# Mutating a minibinder against an archaeal nucleotidyl transferase domain protein

The target is an archaeal polymerase nucleotidyl transferase domain-containing protein.

Target sequence: MLQESTIIEVAKVFFKEPTQEHYLKEISKKADVAHTSVKKHLEKLTNEGIIKETIQKKGSRNFPVYTANVDGGAYKRMKRGYNRDNLSLYGLLNFLSIKLMPRTLVLFGSYARGEDTEDSDIDIFVEAKKKDMDLSSYEKYSEFNRKIQIHFSEKFKELPKELKNNIVNGVVLKGYLEAY

Starting binder: MTMMEKLLKELKKVGINIDEALEKVKELKKTLRRYIKEYGDSPYGKDLKELYRMLEEIEKAAGKSEDMFNFLLGLMFFRVAELAAKQEKEEEQ

Predicted complex (target, then binder):
């Protein structure tokens, strides 16, 4: 994302819609990349274990169908990088830092782990005083394709145990957690 | 596509690589100057001038600090997204 590559534009199709089946023509359109380049990139992504190819019959013809390899380590690793780049590229971290003056920002949950699906939120812990914010415009026009869920607390220890466990296994984006 | 949505599309092209981004910033400045001339008397005239000033600060930052450049670019993205949402709501009436 920080440095454009046409292979990353192809991979984005799978990161944005990880539960869907994709095919060459649709991927080429969504990525805005020529068919021949897309085919080459799909072969590489398949060989690296980021996506899977299967053959599907439709009518009298067979054609390849591509899906995200959501359980694969290579997939998750690449998606974690993509997800982190998205947060930086569209200014969310800078906005939250200025508006909230937080002691700590932590990305956690499935988005932090590269395990998010189309229905997942982007979960962010903000160690600061709660402040009402309308992120709907930002959500609509960014390329996250996810709703942003902000979790406020002035003190990390006051959070429910399960939420604290999720946050400590997240990614610190600003500041640091004081567990003790 | 609304005017602000077109601006947002152009802003996404700027990227974060300073060497390549400065040419895109200059192109975006030209687009904004055209919009200010064309839409300066509209309810968005002040907003367009503010966005142009933000681009000038982004351009200045490019020569001094990559961190400041990227910070300002992100803030501009947020501002244009807000304006695009406002324009869309007003045109739905």
């Amino acid at each position: 994302m920080l440095q454009e590559s046409t292979i990353i534009e192809v991979a984005k199709v799978f990161f944005k819609e990880p539960t869907q089946e994709h095919y060459l023509k649709e991927i080429s359109k969504k990525a805005d990349v020529a068919h021949t380049s897309v085919k080459k990139h799909l072969e590489k992504l398949t060989n690296e274990g980021i996506i899977k190819e299967t053959i599907q019959k439709k009518g009298s013809r067979n054609f390849p169908v591509y899906t995200a390899n959501v359980d694969g380590g290579a997939y998750k690793r690449m998606k974690r990088g993509y997800n982190r780049d998205n947060l930086s590229l569209y200014g969310l971290l800078n906005f939250l830092s200025i508006k909230l003056m937080p002691r700590t920002l932590v990305l956690f949950g499935s988005y932090a782990r590269g395990e998010d699906t189309e229905d997942s939120d982007i979960d962010i812990f903000v160690e600061a005083k709660k402040k009402d914010m309308d992120l709907s415009s930002y959500e609509k026009y960014s390329e996250f394709n996810r709703k942003i869920q902000i979790h406020f607390s002035e003190k990390f220890k006051e959070l429910p145990k399960e939420l604290k466990n999720n946050i400590v296994n997240g990614v610190v984006l600003k500041g640091y957690l004081e567990a003790y | 596509m609304t005017m602000m949505e077109k601006l947002l599309k152009e802003l996404k092209k700027v990227g974060i690589n300073i060497d390549e981004a400065l040419e895109k910033v200059k192109e975006l400045k030209k687009t904004l100057r055209r919009y200010i001339k064309e839409y300066g008397d509209s309810p968005y005239g002040k907003d367009l001038k503010e966005l142009y000033r933000m681009l000038e600060e982004i351009e200045k930052a490019a020569g001094k600090s990559e961190d400041m450049f990227n910070f300002l670019l992100g803030l501009m993205f947020f501002r244009v997204a807000e304006l695009a949402a406002k324009q869309e709501k007003e045109e739905e009436q």

Every structure and binding outcome here is a prediction drawn from a modelled interface, not a measurement.

## Leucine 8 to isoleucine, phenylalanine 78 to proline, alanine 85 to valine

How do these mutations affect the starting binder?

The design ranks lower and has no reliable bound structure. Originally, binder Leu8 touches target Tyr141, and Phe78 lies against target Phe95, Leu135 and Tyr138. Proline removes that ring and may distort helix 4, though its effect is not isolated.

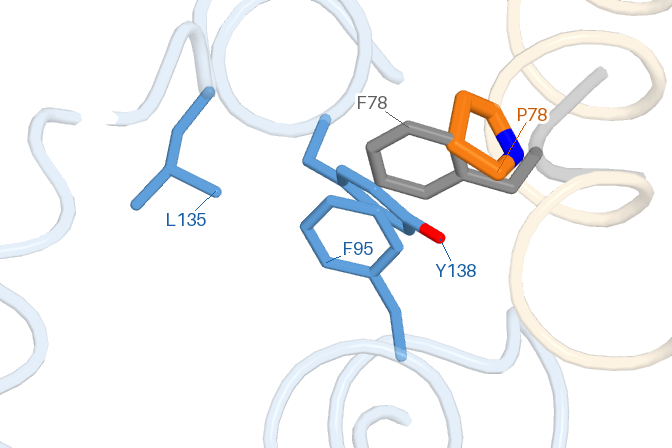
Phenylalanine 78 to proline, with the old side chain gray, the new one orange, and target Phe95, Leu135 and Tyr138 blue. Dashes in these pictures mark polar contacts in a single prediction; the discussion ignores those that don't recur across predictions.

## Alanine 84 to valine

What does a little more bulk do here?

The modelled interaction gets weaker. Binder Ala84 rests on target Tyr141, whereas the variant cannot be placed confidently. A branched side chain may crowd the ring.

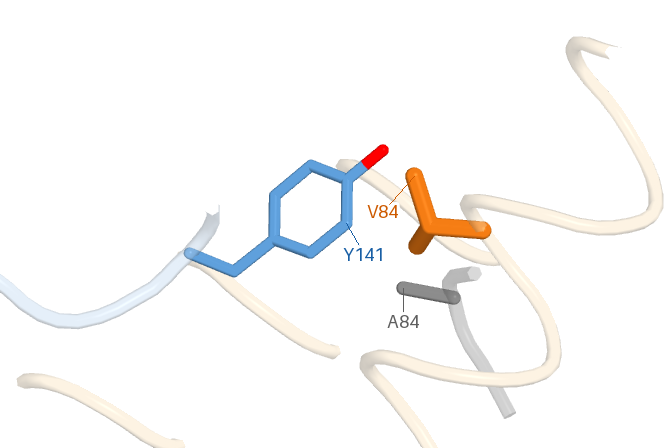
Alanine 84 to valine beside target Tyr141.

## Lysine 12 to tyrosine, asparagine 70 to glutamate, glycine 74 to asparagine

How does this combination fare?

It is predicted to be deleterious, with no dependable binding geometry. Tyrosine removes the Lys12 amine, the likely donor in a hydrogen bond to target Tyr141's backbone. Asparagine may also be too large where Gly74 grazes target Tyr90 and Gly91.

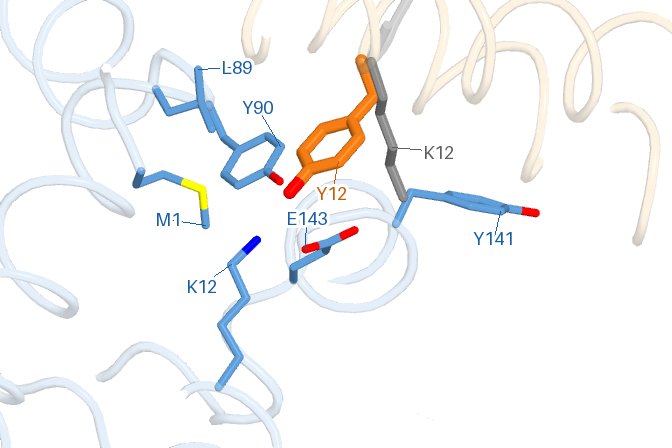
Lysine 12 to tyrosine, overlaid on the earlier pose near target Tyr90, Tyr141 and Glu143.

## Glutamate 5 to methionine, leucine 75 to phenylalanine, glutamate 82 to tyrosine, alanine 84 to glutamate

Where does this design rank against the start?

It ranks lower, and its placement is uncertain. Methionine cannot replace Glu5's hydrogen bond to target Tyr141, and binder Glu84 would put a charge against that ring. Either could contribute.

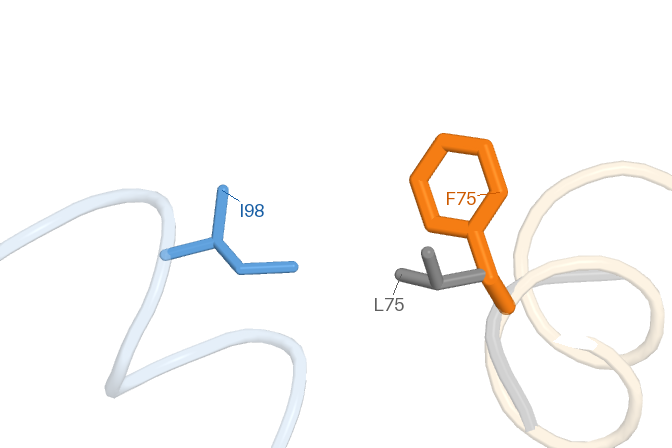
Leucine 75 to phenylalanine, overlaid on the earlier pose near target Ile98.

## Glutamate 5 to tyrosine, asparagine 70 to aspartate

What follows from removing one acid and adding another?

The result is a poorer predicted binder. Glu5's bond to target Tyr141 is again at stake, while Asn70 only brushes target Asn94. Without a trustworthy complex, the cause stays open.

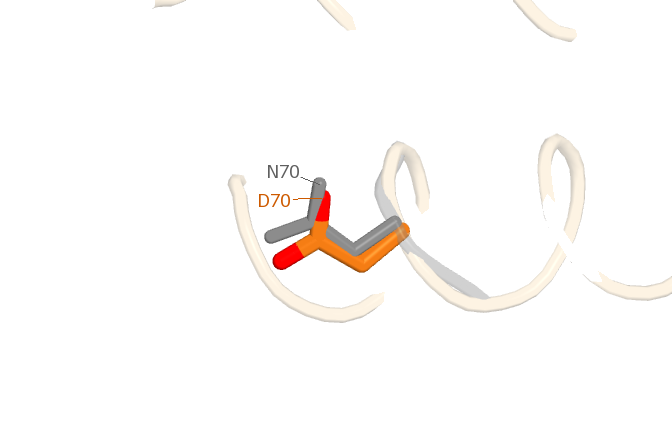
Asparagine 70 to aspartate, overlaid on the earlier pose with no target residue close enough to draw.

## Isoleucine 16 to arginine, glutamate 88 to lysine

How does the interface respond to added positive charge?

The modelled interface improves, making this design the current lead. Ile16 scarcely reaches target Leu89, but Arg16 forms a salt bridge with target Asp85 and touches Ser88. Binder Lys88 gives up glutamate's salt bridge to target Lys140 and hydrogen bond to Tyr141. Arginine's gains plausibly outweigh those losses.

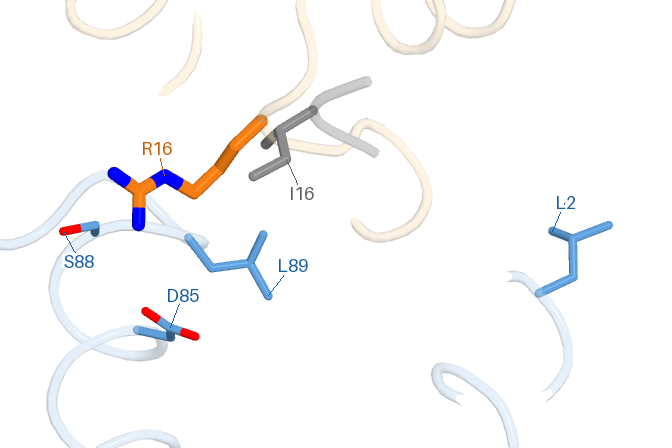
Isoleucine 16 to arginine near target Asp85, Ser88 and Leu89.

## Phenylalanine 77 to leucine

What happens when leucine replaces this ring?

The design ranks far below the current lead and yields no credible complex. Binder Phe77 sits against target Tyr90 and Tyr138, and leucine probably lacks the reach to span both.

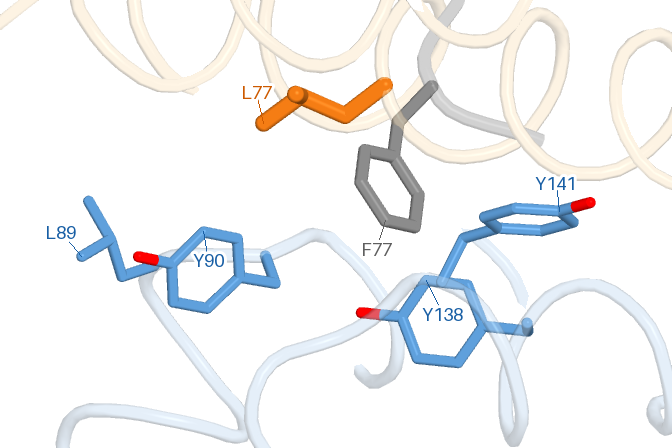
Phenylalanine 77 to leucine among target Leu89, Tyr90, Tyr138 and Tyr141.

## Phenylalanine 69 to tyrosine

What does an added hydroxyl do?

It is predicted to be beneficial and is kept. Neither residue contacts the target steadily, so direct contacts do not explain the gain, although binder Phe71 now settles against target Asn94.

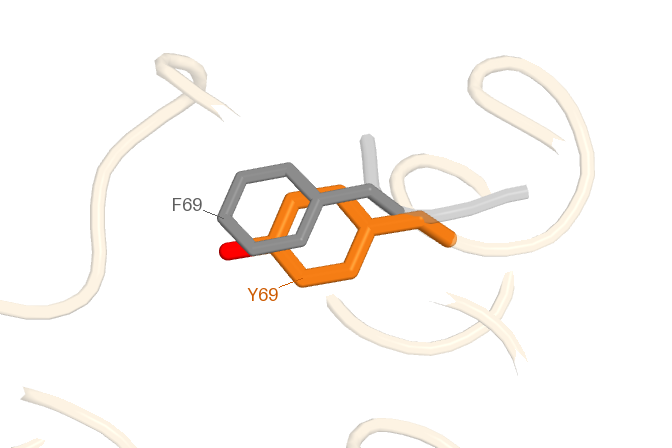
Phenylalanine 69 to tyrosine, with no target residue close enough to draw.

## Phenylalanine 71 to lysine

How does trading a ring for a charge turn out?

The modelled interaction gets much weaker, leaving no reliable placement. Binder Phe71 covers target Asn94, Phe95 and Ile98, a largely nonpolar patch that the current lead apparently depends on.

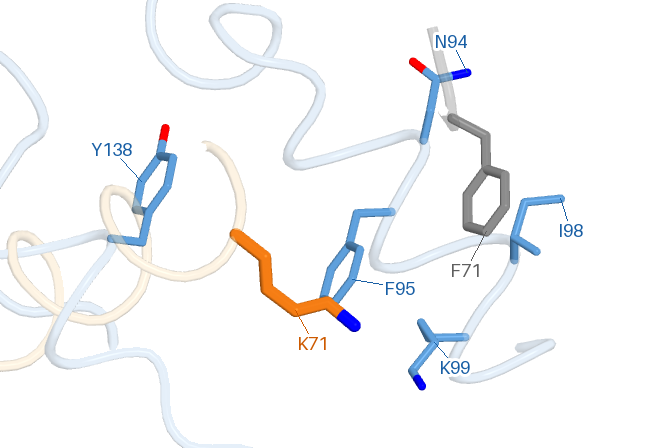
Phenylalanine 71 to lysine, overlaid on the earlier pose near target Asn94, Phe95 and Ile98.

## Glycine 15 to methionine, lysine 24 to phenylalanine, glycine 74 to alanine, alanine 81 to valine

What comes of these more hydrophobic side chains?

The design ranks far higher and becomes the current lead. Met15 gains contact with target Tyr90, and Ala74 fits against target Gly91, whose missing side chain presumably leaves room for a methyl. Val81 keeps alanine's contacts with target Ser137 and Tyr141 while offering more nonpolar surface. Binder Phe24 makes no lasting target contact. No single mutation can take the credit.

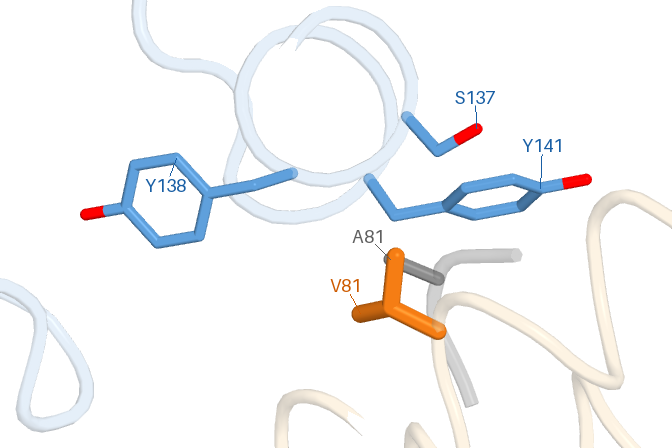
Alanine 81 to valine beside target Ser137, Tyr138 and Tyr141.

## Methionine 15 to phenylalanine

How does an aromatic residue compare here?

It gives a much poorer predicted binder with no settled position. Flexible Met15 may mould itself to target Tyr90 in a way that a rigid ring cannot.

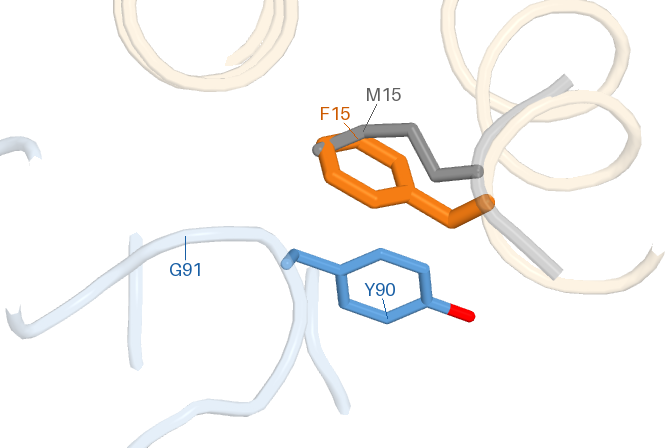
Methionine 15 to phenylalanine, overlaid on the earlier pose near target Tyr90 and Gly91.

## Glutamate 5 to tyrosine, phenylalanine 78 to tryptophan, valine 81 to threonine, alanine 84 to isoleucine

What is their joint effect?

The modelled interface deteriorates sharply. Binder residues 5, 81 and 84 still touch target Tyr141, but residue 84 loses its backbone hydrogen bond to it. Trp78 exchanges target Leu92 for Met133 and Leu135. Binder Arg16 and Lys88 approach target Lys12 and Lys140, so extra bulk may shift the binder and bring like charges together.

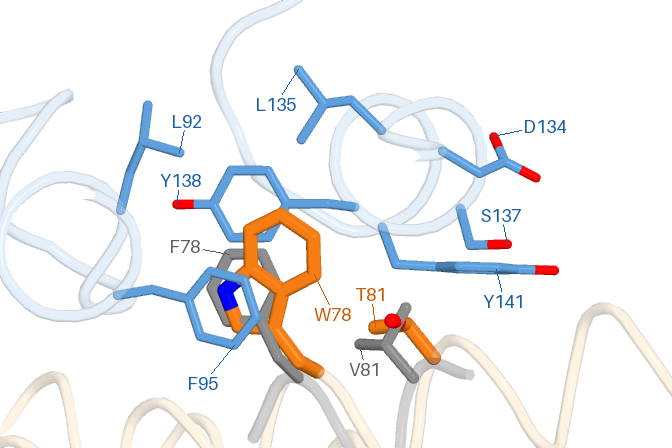
Phenylalanine 78 to tryptophan and valine 81 to threonine near target Leu92, Phe95, Leu135, Tyr138 and Tyr141.

## Leucine 8 to valine, leucine 75 to glutamine, phenylalanine 78 to glutamine, valine 81 to phenylalanine

How does this redistribution of nonpolar bulk fare?

It ranks lower. Phe81 adds contacts with target Tyr90 and Tyr138, but binder Phe77 loses Tyr138, perhaps displaced. Val8 lets go of target Tyr141, Gln75 only skims target Ile98, and Gln78 loses target Leu92. Polar amides probably suit that hydrophobic surface poorly.

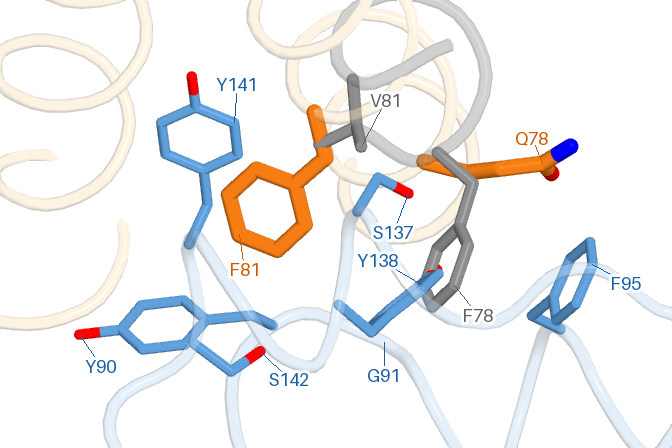
Valine 81 to phenylalanine and phenylalanine 78 to glutamine near target Tyr90, Phe95, Tyr138 and Tyr141.

## Leucine 8 to valine, leucine 22 to lysine, phenylalanine 71 to lysine

What do these mutations do to the current lead?

The modelled interaction gets stronger, and all three carry forward. Val8 retains target Tyr141, Lys71 keeps target Ile98 but loses Asn94, and binder residue 22 stays off the interface. Binder Lys12 gains a salt bridge with target Glu143. Lys71 was strongly deleterious earlier, so the contacts gained since, or its companion mutations, may make the ring dispensable.

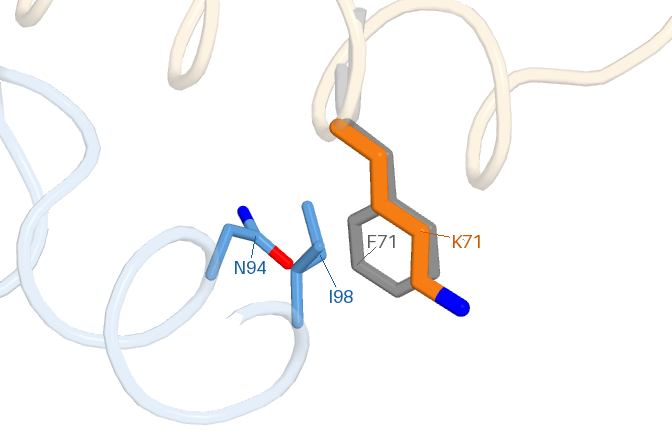
Phenylalanine 71 to lysine beside target Asn94 and Ile98.

## Valine 81 to serine

What does a small polar residue do here?

It is predicted to be strongly deleterious, and no convincing complex emerges. Binder Val81 presses on target Ser137 and Tyr141, and serine likely offers too little nonpolar surface.

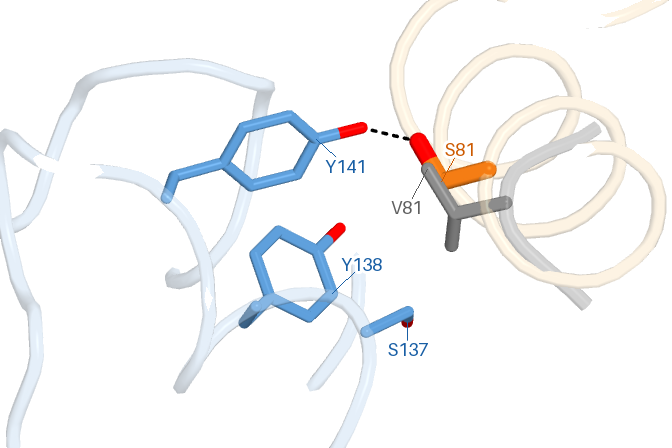
Valine 81 to serine beside target Ser137, Tyr138 and Tyr141.

## Asparagine 70 to tyrosine, lysine 71 to valine

Where does changing these neighbours leave the design?

It ranks far lower, with uncertain placement. Valine may not reach target Ile98 as Lys71 does, or tyrosine may crowd target Asn94, which Asn70 only grazes.

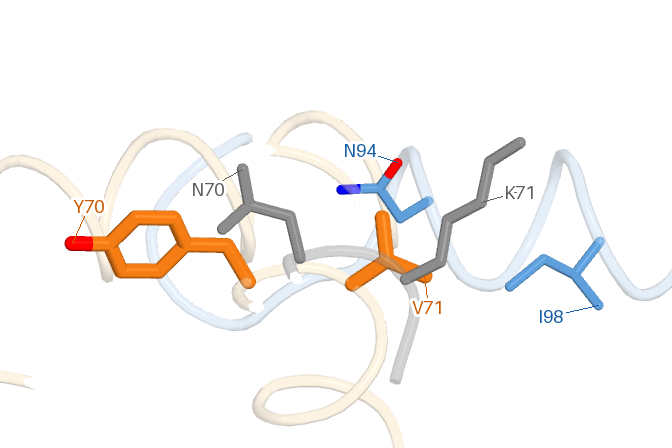
Lysine 71 to valine and asparagine 70 to tyrosine, overlaid on the earlier pose near target Asn94 and Ile98.

## Threonine 31 to isoleucine, glutamate 38 to lysine, glycine 45 to serine, alanine 74 to glycine

What do these scattered mutations add up to?

They give a much poorer predicted binder. Only residue 74 meets the target, and glycine removes its methyl from target Gly91. That loss, along with glycine's weak helix preference, is a plausible cause, though the mutations in helices 2 and 3 could affect the fold.

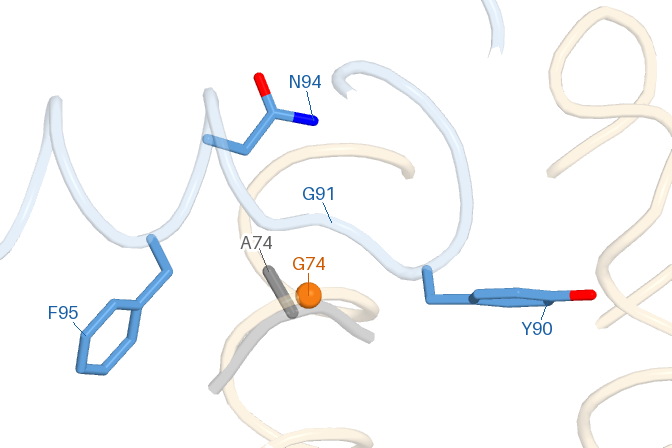
Alanine 74 to glycine near target Tyr90, Gly91, Asn94 and Phe95.

## Phenylalanine 77 to leucine, valine 81 to tyrosine

What if an aromatic ring moves one helical turn along?

The modelled interface deteriorates greatly. Leu77 keeps target Tyr90 but loses Tyr138, which binder Tyr81 picks up. That apparently does not compensate: Phe78 also loses target Leu92, and binder Lys12 its salt bridge to target Glu143.

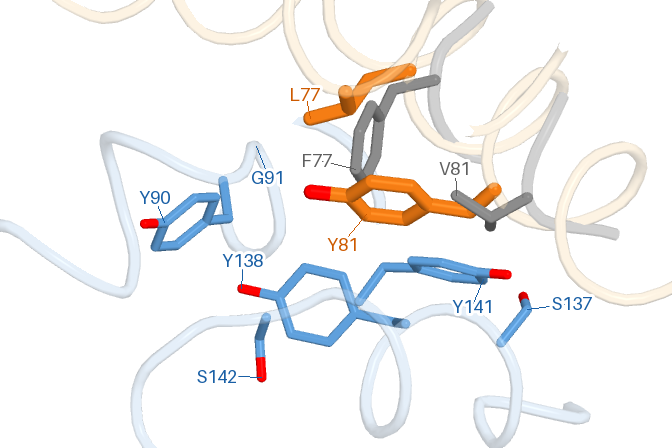
Valine 81 to tyrosine and phenylalanine 77 to leucine near target Tyr90, Ser137, Tyr138 and Tyr141.

## What this target wants from a binder

The best design overall is the current lead, which ranks far above the start. It carries Val8, Met15, Arg16, Lys22, Phe24, Tyr69, Lys71, Ala74, Val81 and Lys88.

Final binder: MTMMEKLVKELKKVMRNIDEAKEFVKELKKTLRRYIKEYGDSPYGKDLKELYRMLEEIEKAAGKSEDMYNKLLALMFFRVVELAAKQKKEEEQ

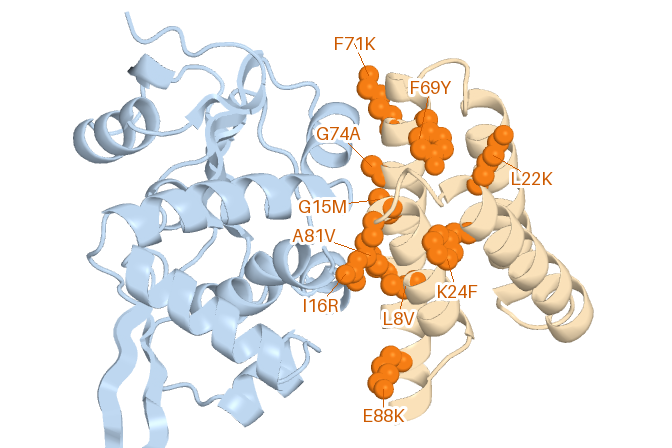
The whole final complex, with the target pale blue, the binder pale orange and side chains that differ from the start as orange spheres.

The predictions favor a closely sized hydrophobic face on binder helix 4. Phe77 spans target Tyr90 and Tyr138, Phe78 covers target Leu92, Phe95 and Tyr138, and Leu75 meets target Phe95 and Ile98. Smaller residues fill the tight spots: Ala74 on target Gly91, and Val81 and Ala84 on target Tyr141. Lys71 can serve against target Ile98, depending on the rest of the design.

On helix 1, they favor Glu5 and Val8 against target Tyr141, Lys12 bonding to its backbone and to target Glu143, and long, flexible Met15 and Arg16 over target Tyr90.

They disfavor leucine at binder position 77, phenylalanine at 15, serine at 81 and valine at 84. Less certainly, since the evidence comes from combined mutations, they also disfavor replacing Glu5 or Phe78, glycine at 74 and rings at 81.